User: The target is a thioesterase.

Target sequence: MIDEARLQSELKRLSGWARFRAFTVLSMPSAAFVGLRFVRADEEVCVTSIPGGWRSQNPFKTMYWAAQGMAAELATGVVPFAISRTTKRGIRMFVVGTEAAFVKRAKGKIVFTCEDIAAARAAIEETLTTGEKIDLDLRAVGRDSDGDIVSEWVFKWNFRARENQ

Starting minibinder: GKTYELDRNVFIRVEDRLDANGNVVPAVVLTMRAPRPDEPFSFSFLSPELFFKVDEAIEAFLDGELTPEELEEILSQ

Backbone model:
Amino acid sequence: MIDEARLQSELKRLSGWARFRAFTVLSMPSAAFVGLRFVRADEEVCVTSIPGGWRSQNPFKTMYWAAQGMAAELATGVVPFAISRTTKRGIRMFVVGTEAAFVKRAKGKIVFTCEDIAAARAAIEETLTTGEKIDLDLRAVGRDSDGDIVSEWVFKWNFRARENQ
Amino acid sequence: GKTYELDRNVFIRVEDRLDANGNVVPAVVLTMRAPRPDEPFSFSFLSPELFFKVDEAIEAFLDGELTPEELEEILSQ
Repeated sequence: MIDEARLQSELKRLSGWARFRAFTVLSMPSAAFVGLRFVRADEEVCVTSIPGGWRSQNPFKTMYWAAQGMAAELATGVVPFAISRTTKRGIRMFVVGTEAAFVKRAKGKIVFTCEDIAAARAAIEETLTTGEKIDLDLRAVGRDSDGDIVSEWVFKWNFRARENQ
Repeated sequence: GKTYELDRNVFIRVEDRLDANGNVVPAVVLTMRAPRPDEPFSFSFLSPELFFKVDEAIEAFLDGELTPEELEEILSQ
């Protein structure tokens, strides 16, 4: 079962700038290099960002499409990850596919929002109850400082509760 | 739009999407699928050359510099 108190504590810890930076430097150095941040999450929404600039640019001086993908994936994945770390069983989780639509050149700071967090939580509760694999599409939308959509993402997640031990 | 296979489990197409104001705008759609567990790995490691080609094509198309046919020609190389 999801331990809500531990989950909220973990999400608060992960949203701390210095703690997330240390985590990414040690565990996801490419994400640290491009300045990926976990901004916040609640029961409905998760927000991540990349500041743009030289570290994430492509040869055309806009944000490299793969850098956008890092932030979009994190927006869909950080809450499931935090649940995995705060349940006794843990959750086996990985992306089995993705789709990305590029609508506008990404310049400057891009903010990615996933609004499917309630569905992700429900899927995790289901695999914790049944032990079965659950496939779920989670969406993230990237917006620039003008409020314009620059990219739209779908990540096809696979979740499965680990066996008790 | 027509779907073009760039590499094993990597696809591209053009599709209409809505911007923040509700206007219809064209988008380049990239789809990547990981192999199933019972397939020989791997999730594709796109070559650096392919990464740059994809990025160049996305930028040129969003600028209106490419038709769908020109995009196909670039991506089919």

Expert: All structures and binding outcomes here are computed predictions, not measurements.

User: The first mutant combines V28A, V54S and E59D. Binder Val28, in strand 3, pairs its backbone with target Phe102. In the binder's helix, Val54 rests on target Trp65, and Glu59 contacts target Phe60, Thr62 and Arg105. Estimate whether this improves, impairs or maintains predicted binding.

Expert: It is predicted to impair binding, so the starting design remains the current lead. No reliable pose emerges. Serine may cover the tryptophan poorly, and the shorter aspartate may lose the salt bridge to the arginine, but no single swap can be blamed.

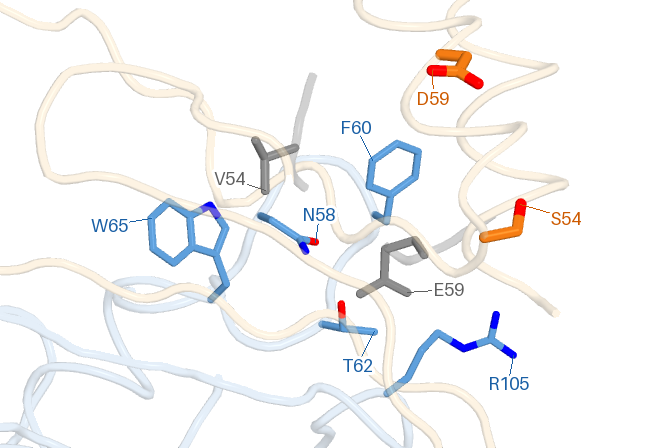
E59D and V54S laid onto the earlier pose, with old side chains gray, new ones orange, and target Asn58, Phe60, Thr62, Trp65 and Arg105 blue. Dashes in these pictures mark polar contacts in a single prediction; the text counts only contacts that most of the models share.

User: Is V54I, replacing that same valine against target Trp65, worth synthesizing for tighter binding?

Expert: Probably not; predicted binding looks unchanged, and the lead stays. Isoleucine keeps the position hydrophobic, but the pose is too uncertain to show where its extra carbon goes.

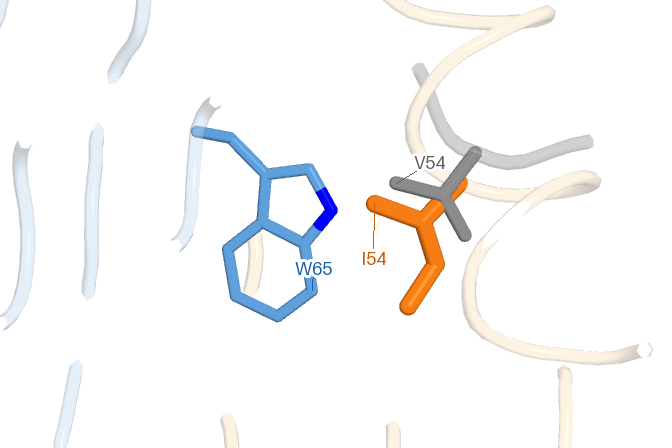
V54I beside target Trp65.

User: Binder Ala34, in the loop after strand 3, touches target Val96 and shares a backbone hydrogen bond with it. Is A34I predicted to strengthen or weaken binding?

Expert: Neither; predicted binding stays about the same, and the swap is dropped. Its contacts cannot be placed with confidence, though a backbone bond need not depend on having alanine here.

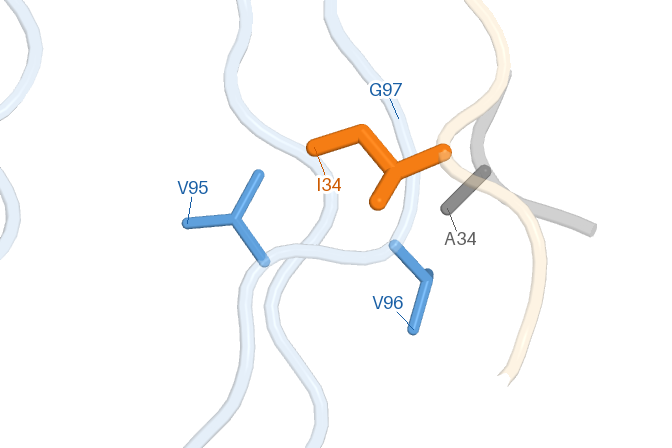
A34I near target Val95, Val96 and Gly97.

User: Asp63, in the binder's helix, forms a salt bridge with target Arg105. Is the effect of D63Y on affinity positive, negative or null?

Expert: Null, by prediction, so the lead stands. Tyrosine lies against the arginine, perhaps making up for the missing charge pair. Elsewhere, binder Leu46, Glu56 and Leu62 lose touch with target Trp65, Phe60 and Phe102, respectively.

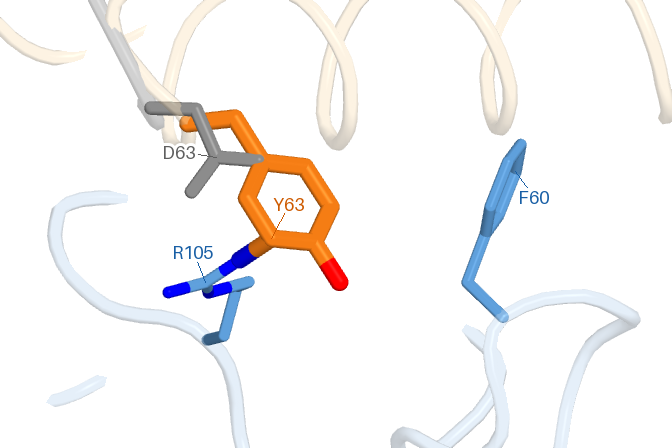
D63Y with target Phe60 and Arg105.

User: Binder Met32, in strand 3, nestles against target Trp65 and Thr98 and pairs with the latter's backbone. Briefly, what is the expected effect of M32S?

Expert: It is expected to diminish binding, so methionine stays. There is no dependable pose, but a small polar serine probably cannot fill the space that the long, nonpolar methionine occupies.

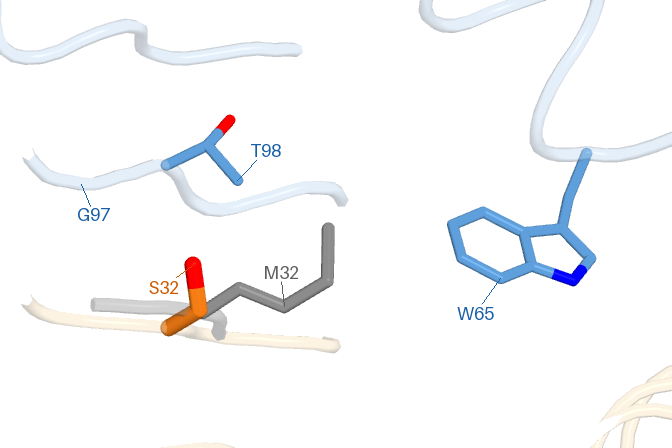
M32S near target Trp65, Gly97 and Thr98.

User: Binder Glu39 sits in a loop and has no stable contact with the target. Is E39G expected to improve, impair or maintain binding?

Expert: It is predicted to improve binding greatly, and this mutant becomes the current lead. Glycine only grazes target Phe94, Val95 and Val96, but its neighbours engage: binder Pro40 settles on target Phe94, and binder Phe41 forms a backbone hydrogen bond with target Val95. Binder Arg17 also gains a salt bridge to target Glu99. Glycine allows backbone angles that other residues disfavor, which may let the loop lie along the target strand.

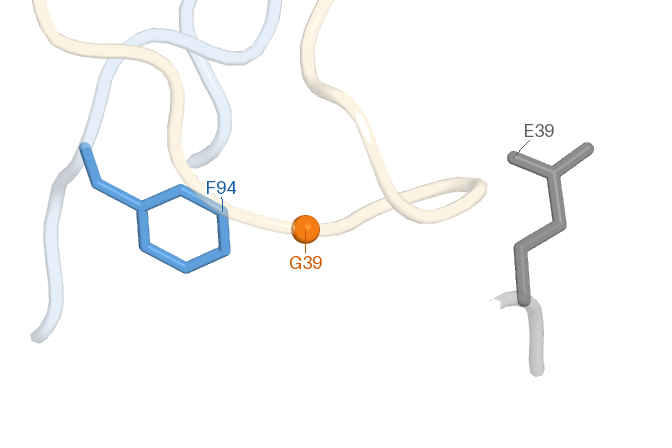
E39G near target Phe94, with the old binder laid onto the new pose.

User: M32R replaces the binder methionine lying against target Trp65 and Thr98. Is it worth making if I want tighter binding?

Expert: No, it is predicted to bind far worse than the current lead and is discarded. No trustworthy pose results. Arginine has the length that serine lacks, but it probably brings a charge into a site suited to nonpolar packing.

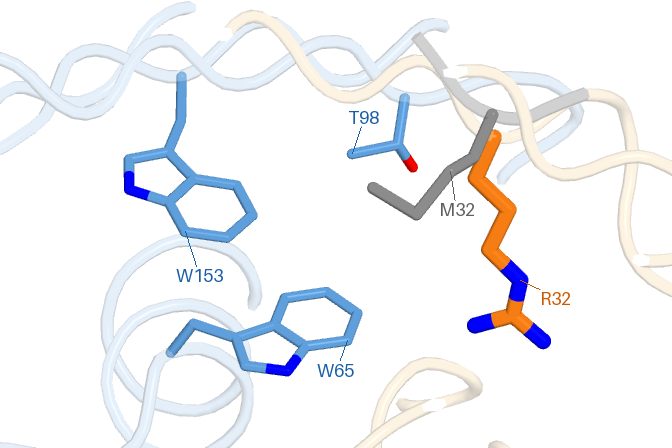
M32R with target Trp65, Thr98 and Trp153.

User: Ala20, in a binder loop, just brushes target Gly147 and Ile149. Is A20S predicted to strengthen or weaken binding?

Expert: Neither; computed binding is about the same, so the lead is unchanged. Serine hydrogen-bonds to the backbone of target Gly147, but that may merely replace a bond to water.

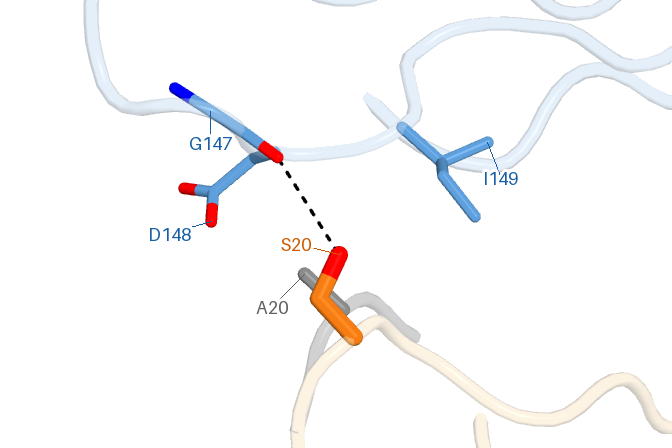
A20S beside target Gly147, Asp148 and Ile149.

User: Now combine A20S, F51Q and V54I. Binder Ala20 skims target Gly147 and Ile149, and binder Val54 touches target Trp65. Phe51, in the binder's helix, leans on target Trp65 and Ala66, with a backbone hydrogen bond to the tryptophan. Is the effect on affinity positive, negative or null?

Expert: Strongly positive in the prediction, and all three swaps join E39G in the current lead. Binder Gln51 gives up target Ala66, keeps its contacts with target Trp65 and hydrogen-bonds to target Tyr64. Binder Ser20 bonds to the backbones of target Gly147 and Ile149, while binder Ile54 stays on the tryptophan.

Since A20S and V54I each change little alone, glutamine's new polar contact is a plausible contributor. However, F51Q is not tested by itself, and the gain may need the combination.

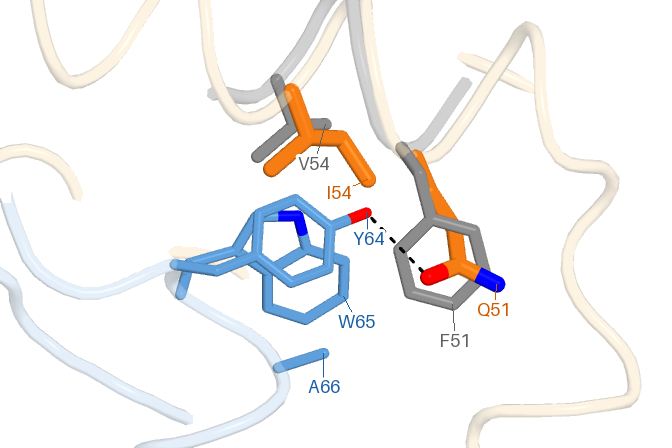
F51Q and V54I with target Tyr64, Trp65 and Ala66.

User: Ala57, in the binder's helix, makes no lasting target contact. In short, what should I expect from A57L?

Expert: It is expected to enhance binding and is carried into the lead. Leucine makes no lasting contact either, and the salt bridge from binder Arg17 to target Glu99 disappears, so the contacts do not explain the gain.

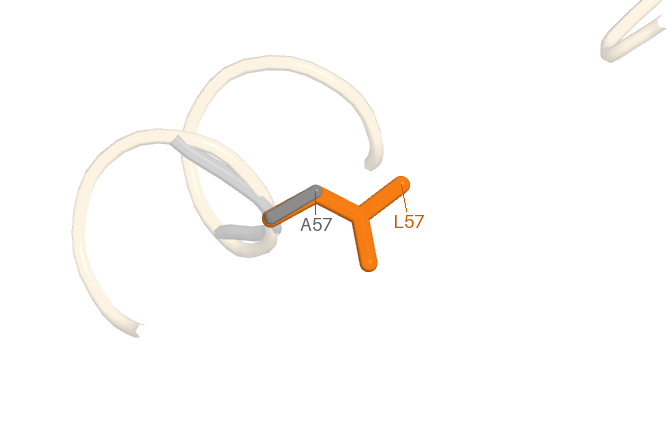
A57L, with no target residue close enough to draw.

User: Consider R17M, M32Y and G39F together. Binder Arg17, in strand 2, touches target Ala101 and forms a salt bridge with target Glu152. Binder Met32 sits against target Trp65 and Thr98, and binder Gly39 grazes target Phe94 through Val96. Is predicted binding improved, impaired or maintained?

Expert: Modelled binding is severely impaired, and none of the swaps is kept. Binder Met17 touches both of arginine's partners but cannot make the salt bridge. Binder Tyr32 keeps the backbone bond without methionine's packing, and binder Phe39 hardly reaches the target. Binder Leu30 and Ala34 also lose target Phe102 and Val96, respectively, while binder Asp38 meets target Lys133 and Asn158 and nears the like-charged target Asp135. The bulky rings may displace the strand and loop, though the three effects cannot be separated.

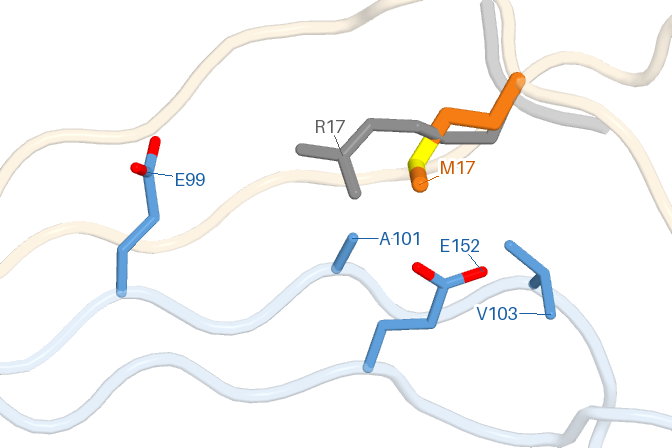
R17M with target Glu99, Ala101, Val103 and Glu152.

User: Binder Glu59 now hydrogen-bonds to target Asn58 and Thr62, touches target Phe60 and pairs with the charge of target Arg105. Does E59S merit synthesis for tighter binding?

Expert: Probably not; modelled binding looks unchanged, so glutamate stays. Serine retains the bond to target Asn58 and the contact with target Phe60, suggesting that the salt bridge and the threonine bond add little net benefit.

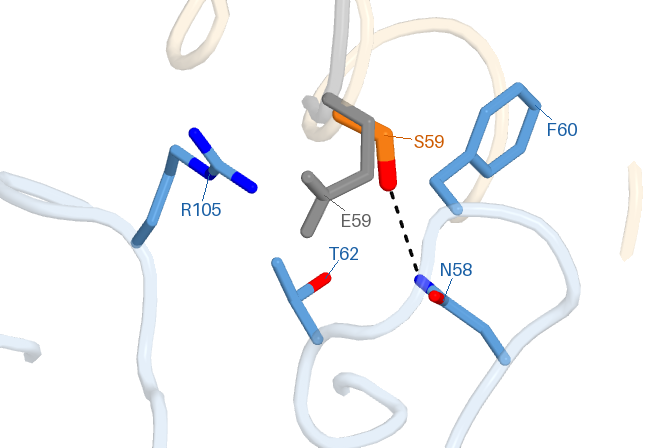
E59S among target Asn58, Phe60, Thr62 and Arg105.

User: Binder Asp38, in the loop beside the new glycine, only lightly touches target Phe94, Val96 and Lys133. Is D38S predicted to strengthen or weaken binding?

Expert: It is predicted to weaken it greatly, so the lead keeps aspartate. Serine just brushes target Phe94. Binder Pro40 comes off that ring, and binder Phe41 loses target Val95 and Val96, making a backbone hydrogen bond to target Glu73 instead. New contacts from binder Phe43 to target Ala66 and binder Arg17 to target Glu99 apparently do not compensate. Aspartate may hold the loop in a shape that lets its neighbours engage.

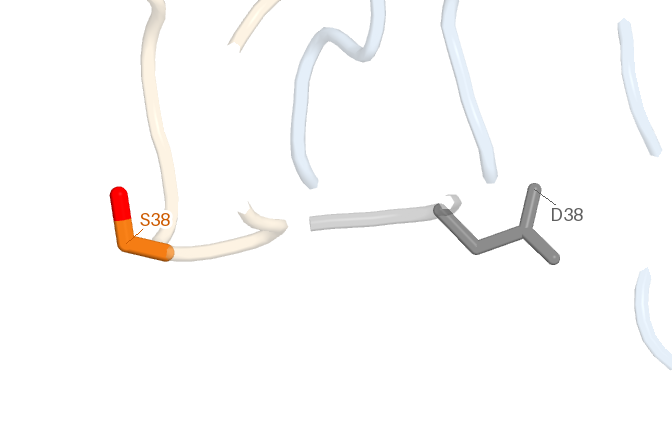
D38S, with the old binder laid onto the new pose and no target residue near enough to draw.

User: Asp55, in the binder's helix, hydrogen-bonds to target Asn58 and lies against it and target Tyr64 and Trp65. Is D55N positive, negative or null for affinity?

Expert: The computed effect is null, and the swap is not adopted. Asparagine makes the same contacts, so shape and hydrogen bonding probably matter more here than charge.

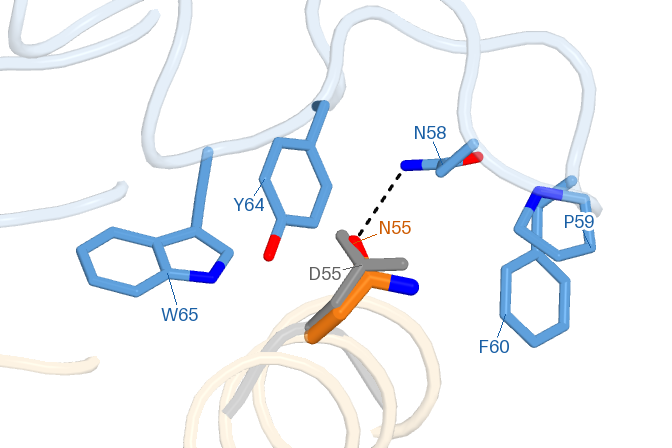
D55N with target Asn58, Pro59, Phe60, Tyr64 and Trp65.

User: Binder Asp63 rests against target Arg105 and forms a salt bridge with it. What is the expected effect of D63E, in brief?

Expert: It is expected to have essentially no effect, and the lead holds. Glutamate touches the arginine without the salt bridge, while binder Glu59 gains packing against that arginine and loses its hydrogen bond to target Asn58. As with D63Y, this charge pair seems dispensable.

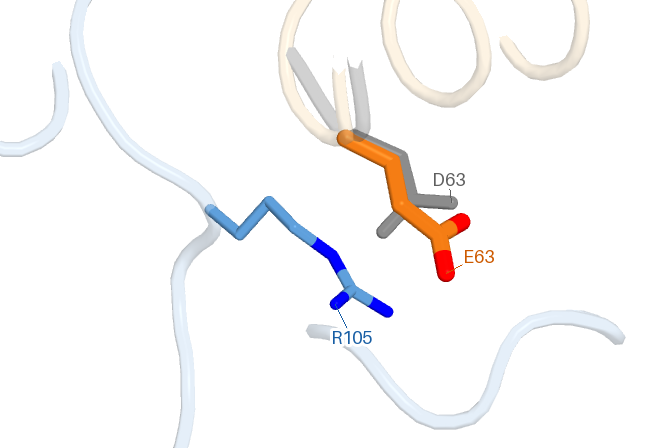
D63E beside target Arg105.

User: Binder Ile54 sits against target Trp65. Estimate whether I54Y improves, impairs or maintains predicted binding.

Expert: It is predicted to impair binding by a wide margin, so isoleucine stays. Tyrosine still touches the tryptophan, and binder Gln51 gains packing against target Tyr64, but binder Ile58 loses its contact with target Trp65. The large ring may crowd a site where valine and isoleucine both fit.

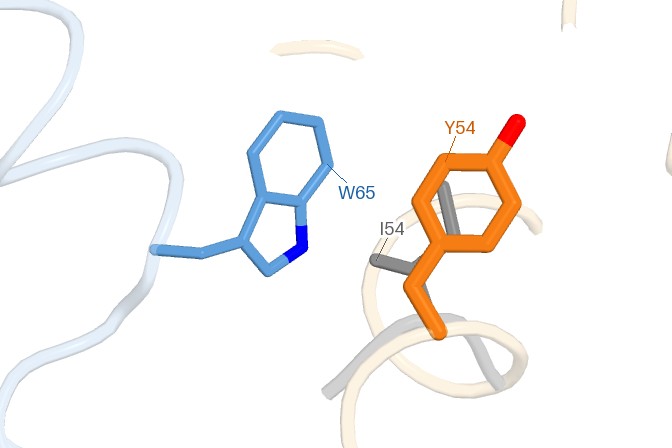
I54Y against target Trp65.

User: Which design is best overall, and what does this target want from a binder?

Expert: The best carries A20S, E39G, F51Q, V54I and A57L. It is predicted to bind far better than the start, with a confidently modelled interface.

Final sequence: GKTYELDRNVFIRVEDRLDSNGNVVPAVVLTMRAPRPDGPFSFSFLSPELQFKIDELIEAFLDGELTPEELEEILSQ

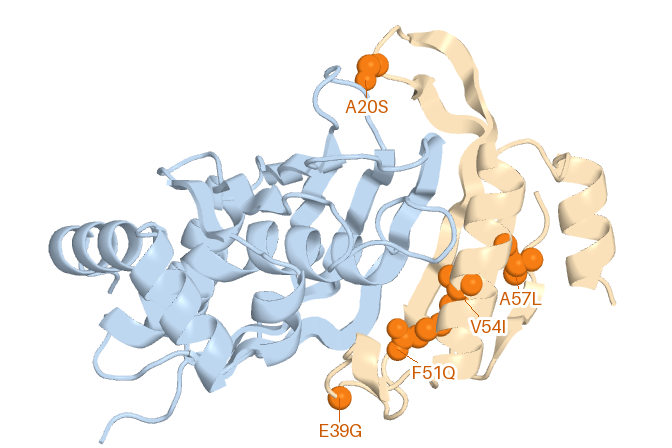
The final complex, with the target pale blue, the binder pale orange and side chains that differ from the start as orange spheres.

The predictions favor backbone pairing along the target's strands: binder Val28, Leu30, Met32, Ala34 and Phe41 bond to target Phe102, Ala100, Thr98, Val96 and Val95, respectively. They also favor a nonpolar cluster around target Trp65, supplied by binder Leu30, Met32, Phe43, Leu46, Ile54 and Ile58. Keep a flexible, nonpolar methionine at binder position 32, avoiding serine and arginine, and a compact branched side chain at 54, avoiding tyrosine.

In the binder loop, the predictions strongly favor Asp38 and Gly39, probably for the shape they give it, although both scarcely touch the target. Binder Leu57 is favored for reasons the contacts do not reveal. The hydrogen-bonding binder residues Ser20 and Gln51 are supported as a set with Ile54.

Binder positions 55, 59 and 63 are more forgiving. Each can individually lose its negative charge at little predicted cost, with replacements that still reach the target loop around Asn58 or target Arg105.